# Side-chain replacements in a minibinder against excinuclease ABC subunit C

Our target is excinuclease ABC subunit C from Pseudomonadota.

Target sequence: MWYVYFLKLSSGDIYVGSTNDLKRRFSLHRAGQVLSTKARLPVELKSYVAVETKEHARELEIYFKSGSGKAVALKRLVRTSKPAE

Starting binder sequence: SFEEVLEYFDDMLELSEDIAKKHGGNNKYIYQEAGPYSFVFEPKKEILYMARLDPELGLDPEKFKEKAVPYTKKELIELVKKENQ

Computed backbone of the complex, before any changes:
Amino acid sequence: MWYVYFLKLSSGDIYVGSTNDLKRRFSLHRAGQVLSTKARLPVELKSYVAVETKEHARELEIYFKSGSGKAVALKRLVRTSKPAE
Amino acid sequence: SFEEVLEYFDDMLELSEDIAKKHGGNNKYIYQEAGPYSFVFEPKKEILYMARLDPELGLDPEKFKEKAVPYTKKELIELVKKENQ
Repeated sequence: MWYVYFLKLSSGDIYVGSTNDLKRRFSLHRAGQVLSTKARLPVELKSYVAVETKEHARELEIYFKSGSGKAVALKRLVRTSKPAE
Repeated sequence: SFEEVLEYFDDMLELSEDIAKKHGGNNKYIYQEAGPYSFVFEPKKEILYMARLDPELGLDPEKFKEKAVPYTKKELIELVKKENQ
């Protein structure tokens, strides 16, 4: 099973990644061992979409990293990043 | 409120269908945090699982399902009715 996950960084930005082992990958992020996020600890798991195949996870990661896909994710998946609710 | 939970259900169902149409795959789980609660949605069964926010539990959707309270849309509609009158 593959996960496309969304982390809230200390900066308030949302990081999109994918993995087949969410527990291990999140542990690496929290330990400061992922270069792209280590400067913006702590990180918080906000959401993910779980899919069966790597190919689907790759497609979703690309989509959610795009401008339109990221806007969808911020509005519908990560509901606390900006709104005053 | 159960009205908000029903909104999450509908949002997650609609999002799951949109992703499946665009990318040709089925989502197995969608995980989302919302205030003091967290949710796993299982599109195939159309069941929303709700639990108190627990960072370790969210990392494992199968374990989340074991510990969470499951809801169907029909059950949520009935709960909203009770909540309103």

Every gain, loss and tie we discuss, like every structure, is computed rather than measured.

## 1. P61->Q

We begin in the binder's third helix with P61->Q. The proline rests against the aromatic residues Y3 and Y48 of the target.

Predicted binding is reduced. The glutamine still touches both tyrosines and even hydrogen-bonds to them, so added hydrogen bonds need not make a better design. Perhaps the compact, rigid proline suits this surface better than a flexible amide that must shed water to fit. We keep the proline.

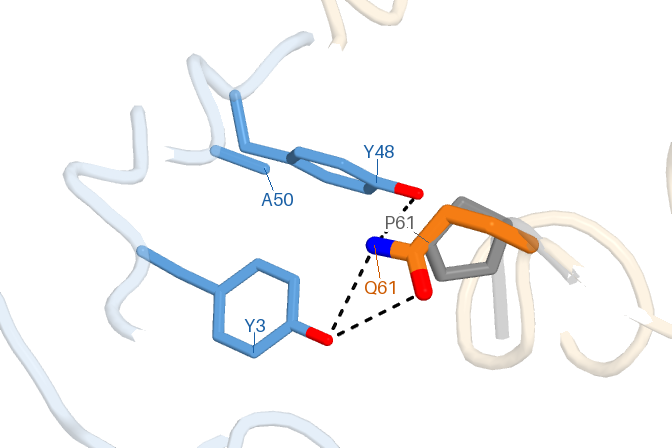
P61->Q, with the old side chain in gray, the new one in orange, and target Y3, Y48 and A50 in blue. Dashes in these pictures mark polar contacts in a single prediction; the discussion ignores those that don't recur across predictions.

## 2. L15->F

Now we move to the binder's first helix, where L15 lies against target R76 and L77. The replacement L15->F puts a larger hydrophobic group there.

Computed binding stays about level. The ring reaches target F64 and V72 as well, while binder I19 shifts from target L60 to Y63. The site seems to accommodate the extra bulk without rewarding it, and leucine stays.

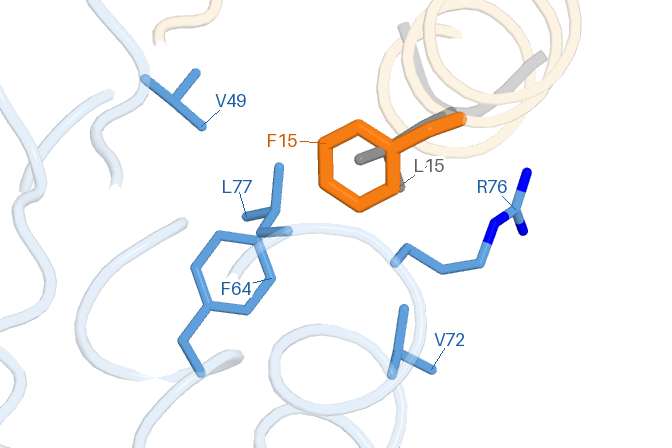
L15->F among target F64, V72, R76 and L77.

## 3. E14->R

Next door, binder E14 forms a salt bridge with target R76. What happens when E14->R reverses the charge?

Predicted binding is essentially unchanged. The bridge is gone, and the new arginine only grazes R76. That bridge is apparently dispensable, possibly because other acidic residues on the same helix lie near R76. We continue with the starting sequence.

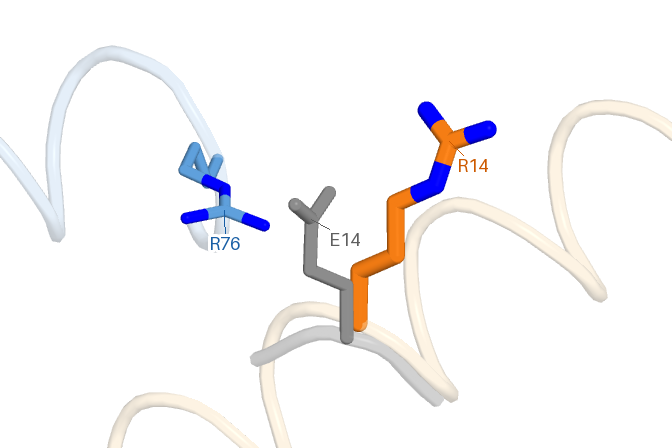
E14->R beside target R76.

## 4. E33->L

On the binder's first strand, E33 pairs its backbone with target K46 and forms a salt bridge to it, but also sits near the like charge of target E44. E33->L removes the binder's charge at this spot.

The mutant leaves predicted binding about where it was. Leucine keeps the backbone hydrogen bond and leans on both E44 and K46. Losing an attraction and a repulsion together may roughly cancel out. We leave this replacement behind.

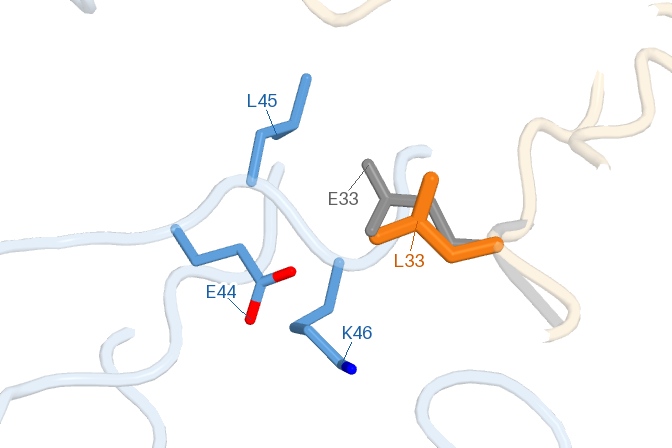
E33->L alongside target E44, L45 and K46.

## 5. Y31->Q

Staying on that strand, we come to Y31->Q. The binder's tyrosine lies across target L45, S47 and Y48, and its backbone hydrogen-bonds to S47 and Y48.

Here computed binding goes down. Glutamine preserves those hydrogen bonds but nestles only against Y48, and nearby binder E33 loses its backbone pairing with target K46. A broad ring probably covers this surface and steadies the paired strands in a way that a slim polar side chain cannot. Tyrosine stays.

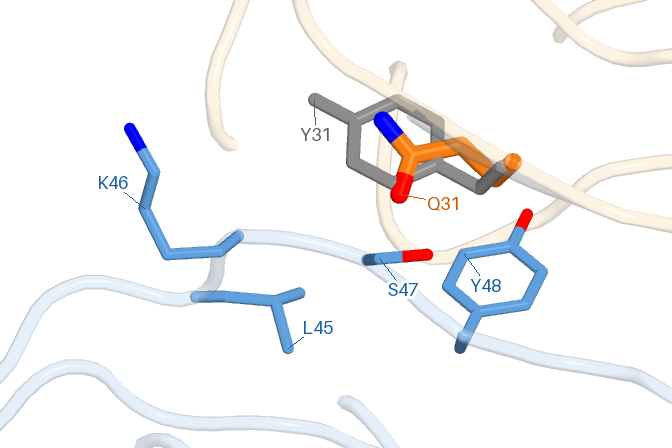
Y31->Q facing target L45, K46, S47 and Y48.

## 6. G25->D

In the loop after the binder's first helix, G25 makes only glancing contact with target H56. G25->D gives it a short, negatively charged side chain.

We see no real change in predicted binding. The aspartate finds no lasting partner. Around it, binder H23 and N26 gain hydrogen bonds to target E59 and H56, respectively, while binder N27 loses touch with target V49 and binder K28 loses its salt bridge to target E52. These shifts may offset each other. The start remains the best design so far.

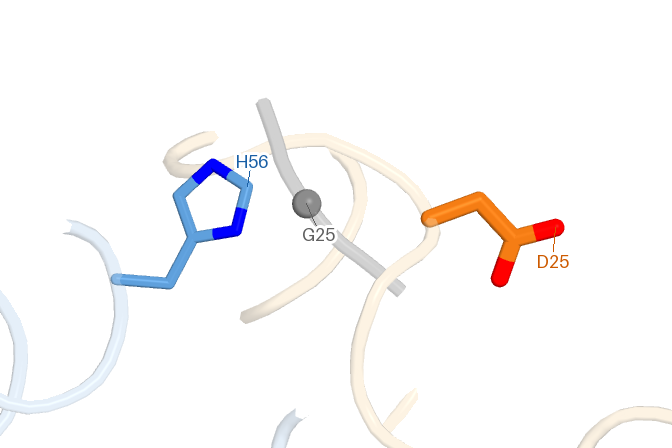
G25->D near target H56.

## 7. H23->R and G25->I

This mutant combines H23->R and G25->I. Binder H23, in the first helix, touches target L60 and Y63, and G25, as we know, just brushes target H56.

Predicted binding is improved. The arginine retains contact with Y63, and the isoleucine settles against H56, E59 and L60 on a target helix. A plausible reading is that a nonpolar side chain covers surface that glycine leaves open, although this pair alone cannot tell us which replacement matters. We carry both forward in the best design so far.

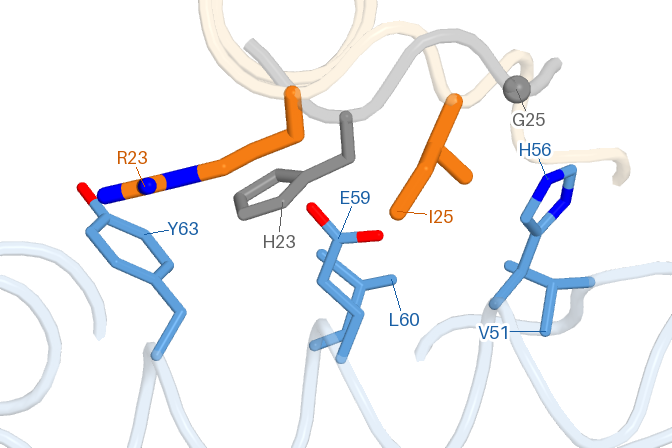
H23->R and G25->I with target V51, H56, E59, L60 and Y63.

## 8. Q32->L and D60->A

To that design we add Q32->L and D60->A. On the binder's strand, Q32 hydrogen-bonds to the backbone of target R76 and touches L77. Binder D60, in a loop, only skims target K23 and Y48.

Computed binding goes down sharply. The binder can no longer be placed reliably on the target, so we have no new contacts to interpret. Both replacements remove polar groups, but we cannot assign the drop to either one. Neither is kept.

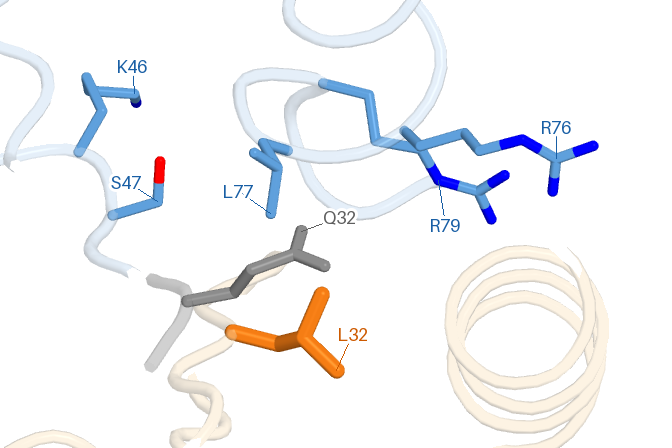
Q32->L, overlaid on the earlier design's pose, with target K46, S47, R76, L77 and R79.

## 9. I25->V

Back in the best design so far, binder I25 contacts target H56, E59 and L60. I25->V trims one carbon from it.

Predicted binding holds steady. Valine reaches the same residues, which suggests that a smaller branched, nonpolar side chain is enough for this patch. We go on with isoleucine.

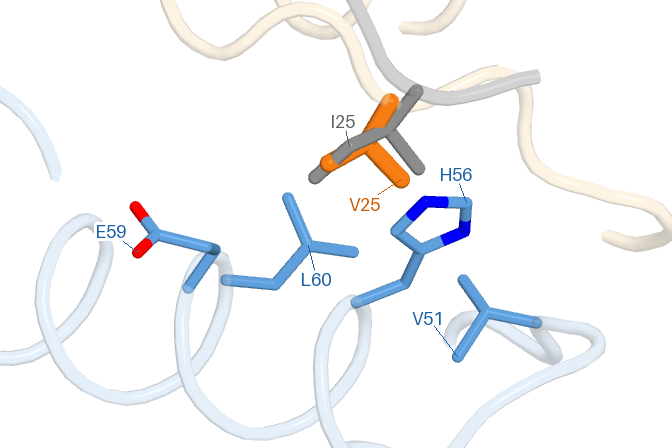
I25->V next to target V51, H56, E59 and L60.

## 10. Q32->F and D60->N

We revisit an earlier pair of binder positions with Q32->F and D60->N. Recall that Q32 engages the backbone of target R76 and touches L77, while D60 lies at the fringe of target K23 and Y48.

This time predicted binding is about unchanged. The phenylalanine only brushes target K46, S47, L77 and R79, and the asparagine grazes Y48. Elsewhere, binder D11 and Y31 regain hydrogen bonds to the target, while some packing is lost.

So neither original side chain is indispensable, and loss of the glutamine's hydrogen bond alone seems unlikely to explain mutant 8. We retain Q32 and D60.

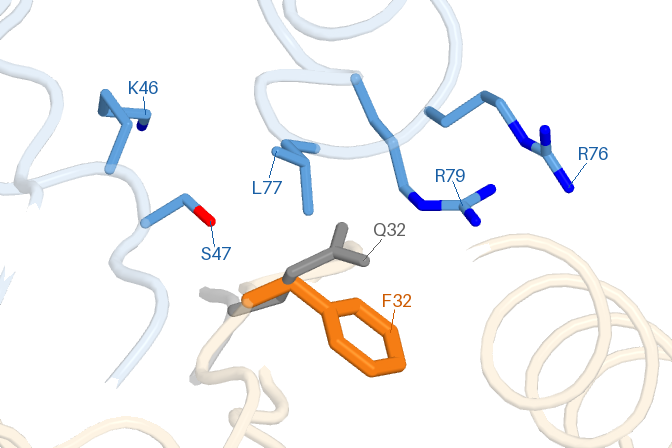
Q32->F amid target K46, S47, R76, L77 and R79.

## 11. N27->I

Just before the binder's first strand, loop residue N27 sits against target V49. N27->I exchanges its amide for a branched hydrocarbon.

Computed binding goes up. Isoleucine touches the same valine, and binder I30 regains contact with it too. Salt bridges also appear from binder R23 to target E59 and from binder D60 to target K23. The likely lesson is that a nonpolar partner suits V49 better than a polar one, though the wider adjustments may contribute. This becomes the best design so far.

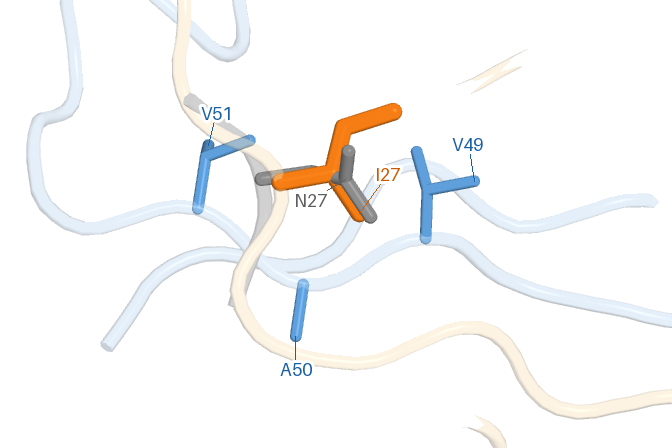
N27->I by target V49, A50 and V51.

## 12. R23->H

With R23->H we restore the binder's original histidine while leaving I25 and I27 in place. The outgoing arginine forms a salt bridge with target E59 and rests on Y63.

The effect on predicted binding is negligible. Histidine hydrogen-bonds to E59 and still meets Y63, so either residue appears to serve. That points to G25->I as the probable source of the gain in mutant 7. Arginine remains in the design.

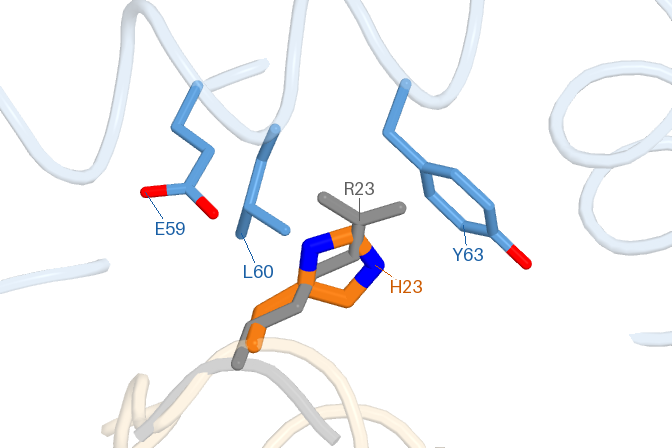
R23->H opposite target E59, L60 and Y63.

## 13. Y8->Q and I25->T

Now consider Y8->Q together with I25->T. Binder Y8, in the first helix, lies along target R79, and I25 covers target H56, E59 and L60.

The pair reduces predicted binding. Glutamine scarcely reaches R79, and threonine touches target V51, H56 and L60. The salt bridges from binder R23 to target E59 and from binder E33 to target K46 also disappear. The cost could come from losing the aromatic ring, from putting a hydroxyl beside L60, or from both. We keep neither replacement.

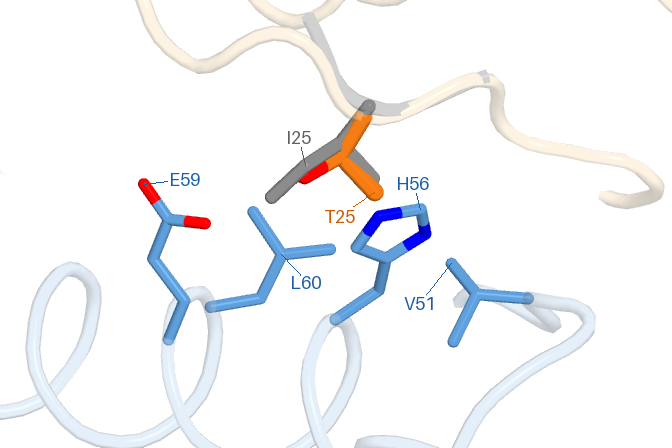
I25->T with target V51, H56, E59 and L60.

## 14. Y31->F

We return to binder Y31, which spans target L45, S47 and Y48. Y31->F removes only its hydroxyl.

Computed binding is much the same. Phenylalanine covers the same residues and keeps the backbone pairing with Y48. Set beside the glutamine of mutant 5, this suggests that the ring does the work and the hydroxyl is optional. The best design so far keeps its tyrosine.

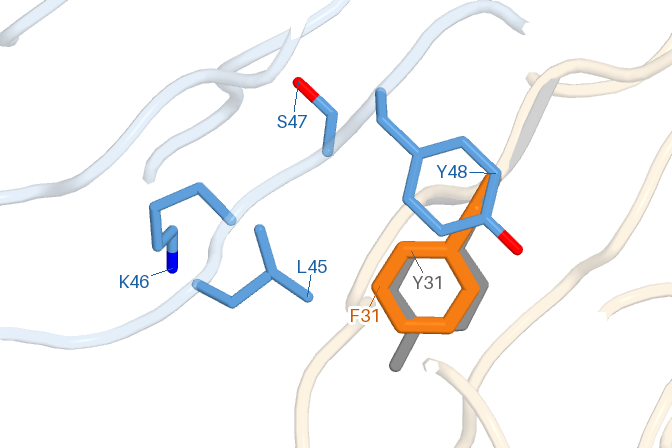
Y31->F across from target L45, K46, S47 and Y48.

## 15. D11->I

In the binder's first helix, D11 forms salt bridges with target R76 and R79. D11->I offers those arginines a nonpolar neighbor instead.

Predicted binding comes out roughly unchanged. Both bridges go, but isoleucine lies against R76. Arginine has a hydrocarbon stem as well as a charged tip, so packing may make up for the lost attraction. We stay with aspartate.

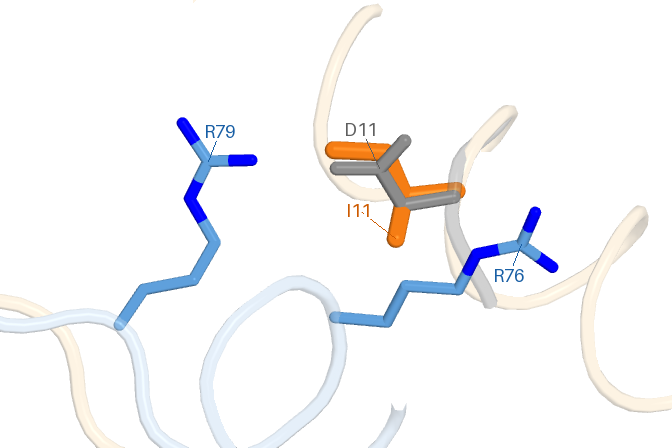
D11->I beside target R76 and R79.

## 16. E4->L

Near the beginning of the same helix, binder E4 has no persistent contact with the target. The replacement here is E4->L.

Predicted binding is improved, and we keep the leucine. It makes no steady contact either. Binder E7 gains a salt bridge to target R79, but that bridge also appears in mutant 14 without a benefit, so the contacts do not explain this result. Leucine might favor the helix or ease repulsion among its acidic residues, but that is conjecture.

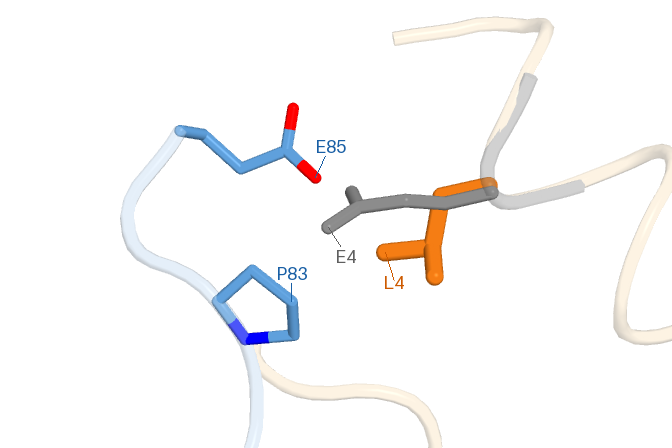
E4->L shown with target P83 and E85.

## What this target wants from a binder

The best design overall is mutant 16, which carries E4->L, H23->R, G25->I and N27->I. Its predicted binding is greatly improved over the start, and its interface is modelled with confidence.

Final binder sequence: SFELVLEYFDDMLELSEDIAKKRGINIKYIYQEAGPYSFVFEPKKEILYMARLDPELGLDPEKFKEKAVPYTKKELIELVKKENQ

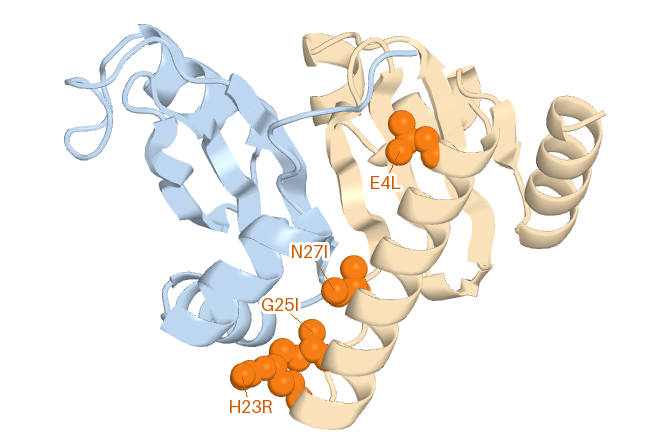
The whole final complex, with the target in pale blue, the binder in pale orange and the side chains that differ from the start as orange spheres.

So what do we take away? The predictions favor a binder strand, K28 through E33, that pairs its backbone with target K46, Y48 and A50, with an aromatic ring at position 31. In the preceding loop they favor branched, nonpolar side chains: isoleucine or valine at 25 against target H56, E59 and L60, and isoleucine at 27 against target V49. Farther along, binder L59 meets target L22, K23 and F26, although no mutant tests it, and proline is preferred to glutamine at 61.

The binder's first helix allows more choice. Leucine or phenylalanine serves at 15, and histidine or arginine at 23. The acids at 11 and 14, which face the target's arginines, can each be replaced singly with little effect. Leucine is favored over glutamate at 4, for reasons that remain unclear.

The predictions argue against glutamine at binder position 31 or 61, against Y8->Q combined with I25->T, and most strongly against Q32->L combined with D60->A. On the whole, they favor well-placed nonpolar contact around the paired strands over simply adding hydrogen bonds or bulk.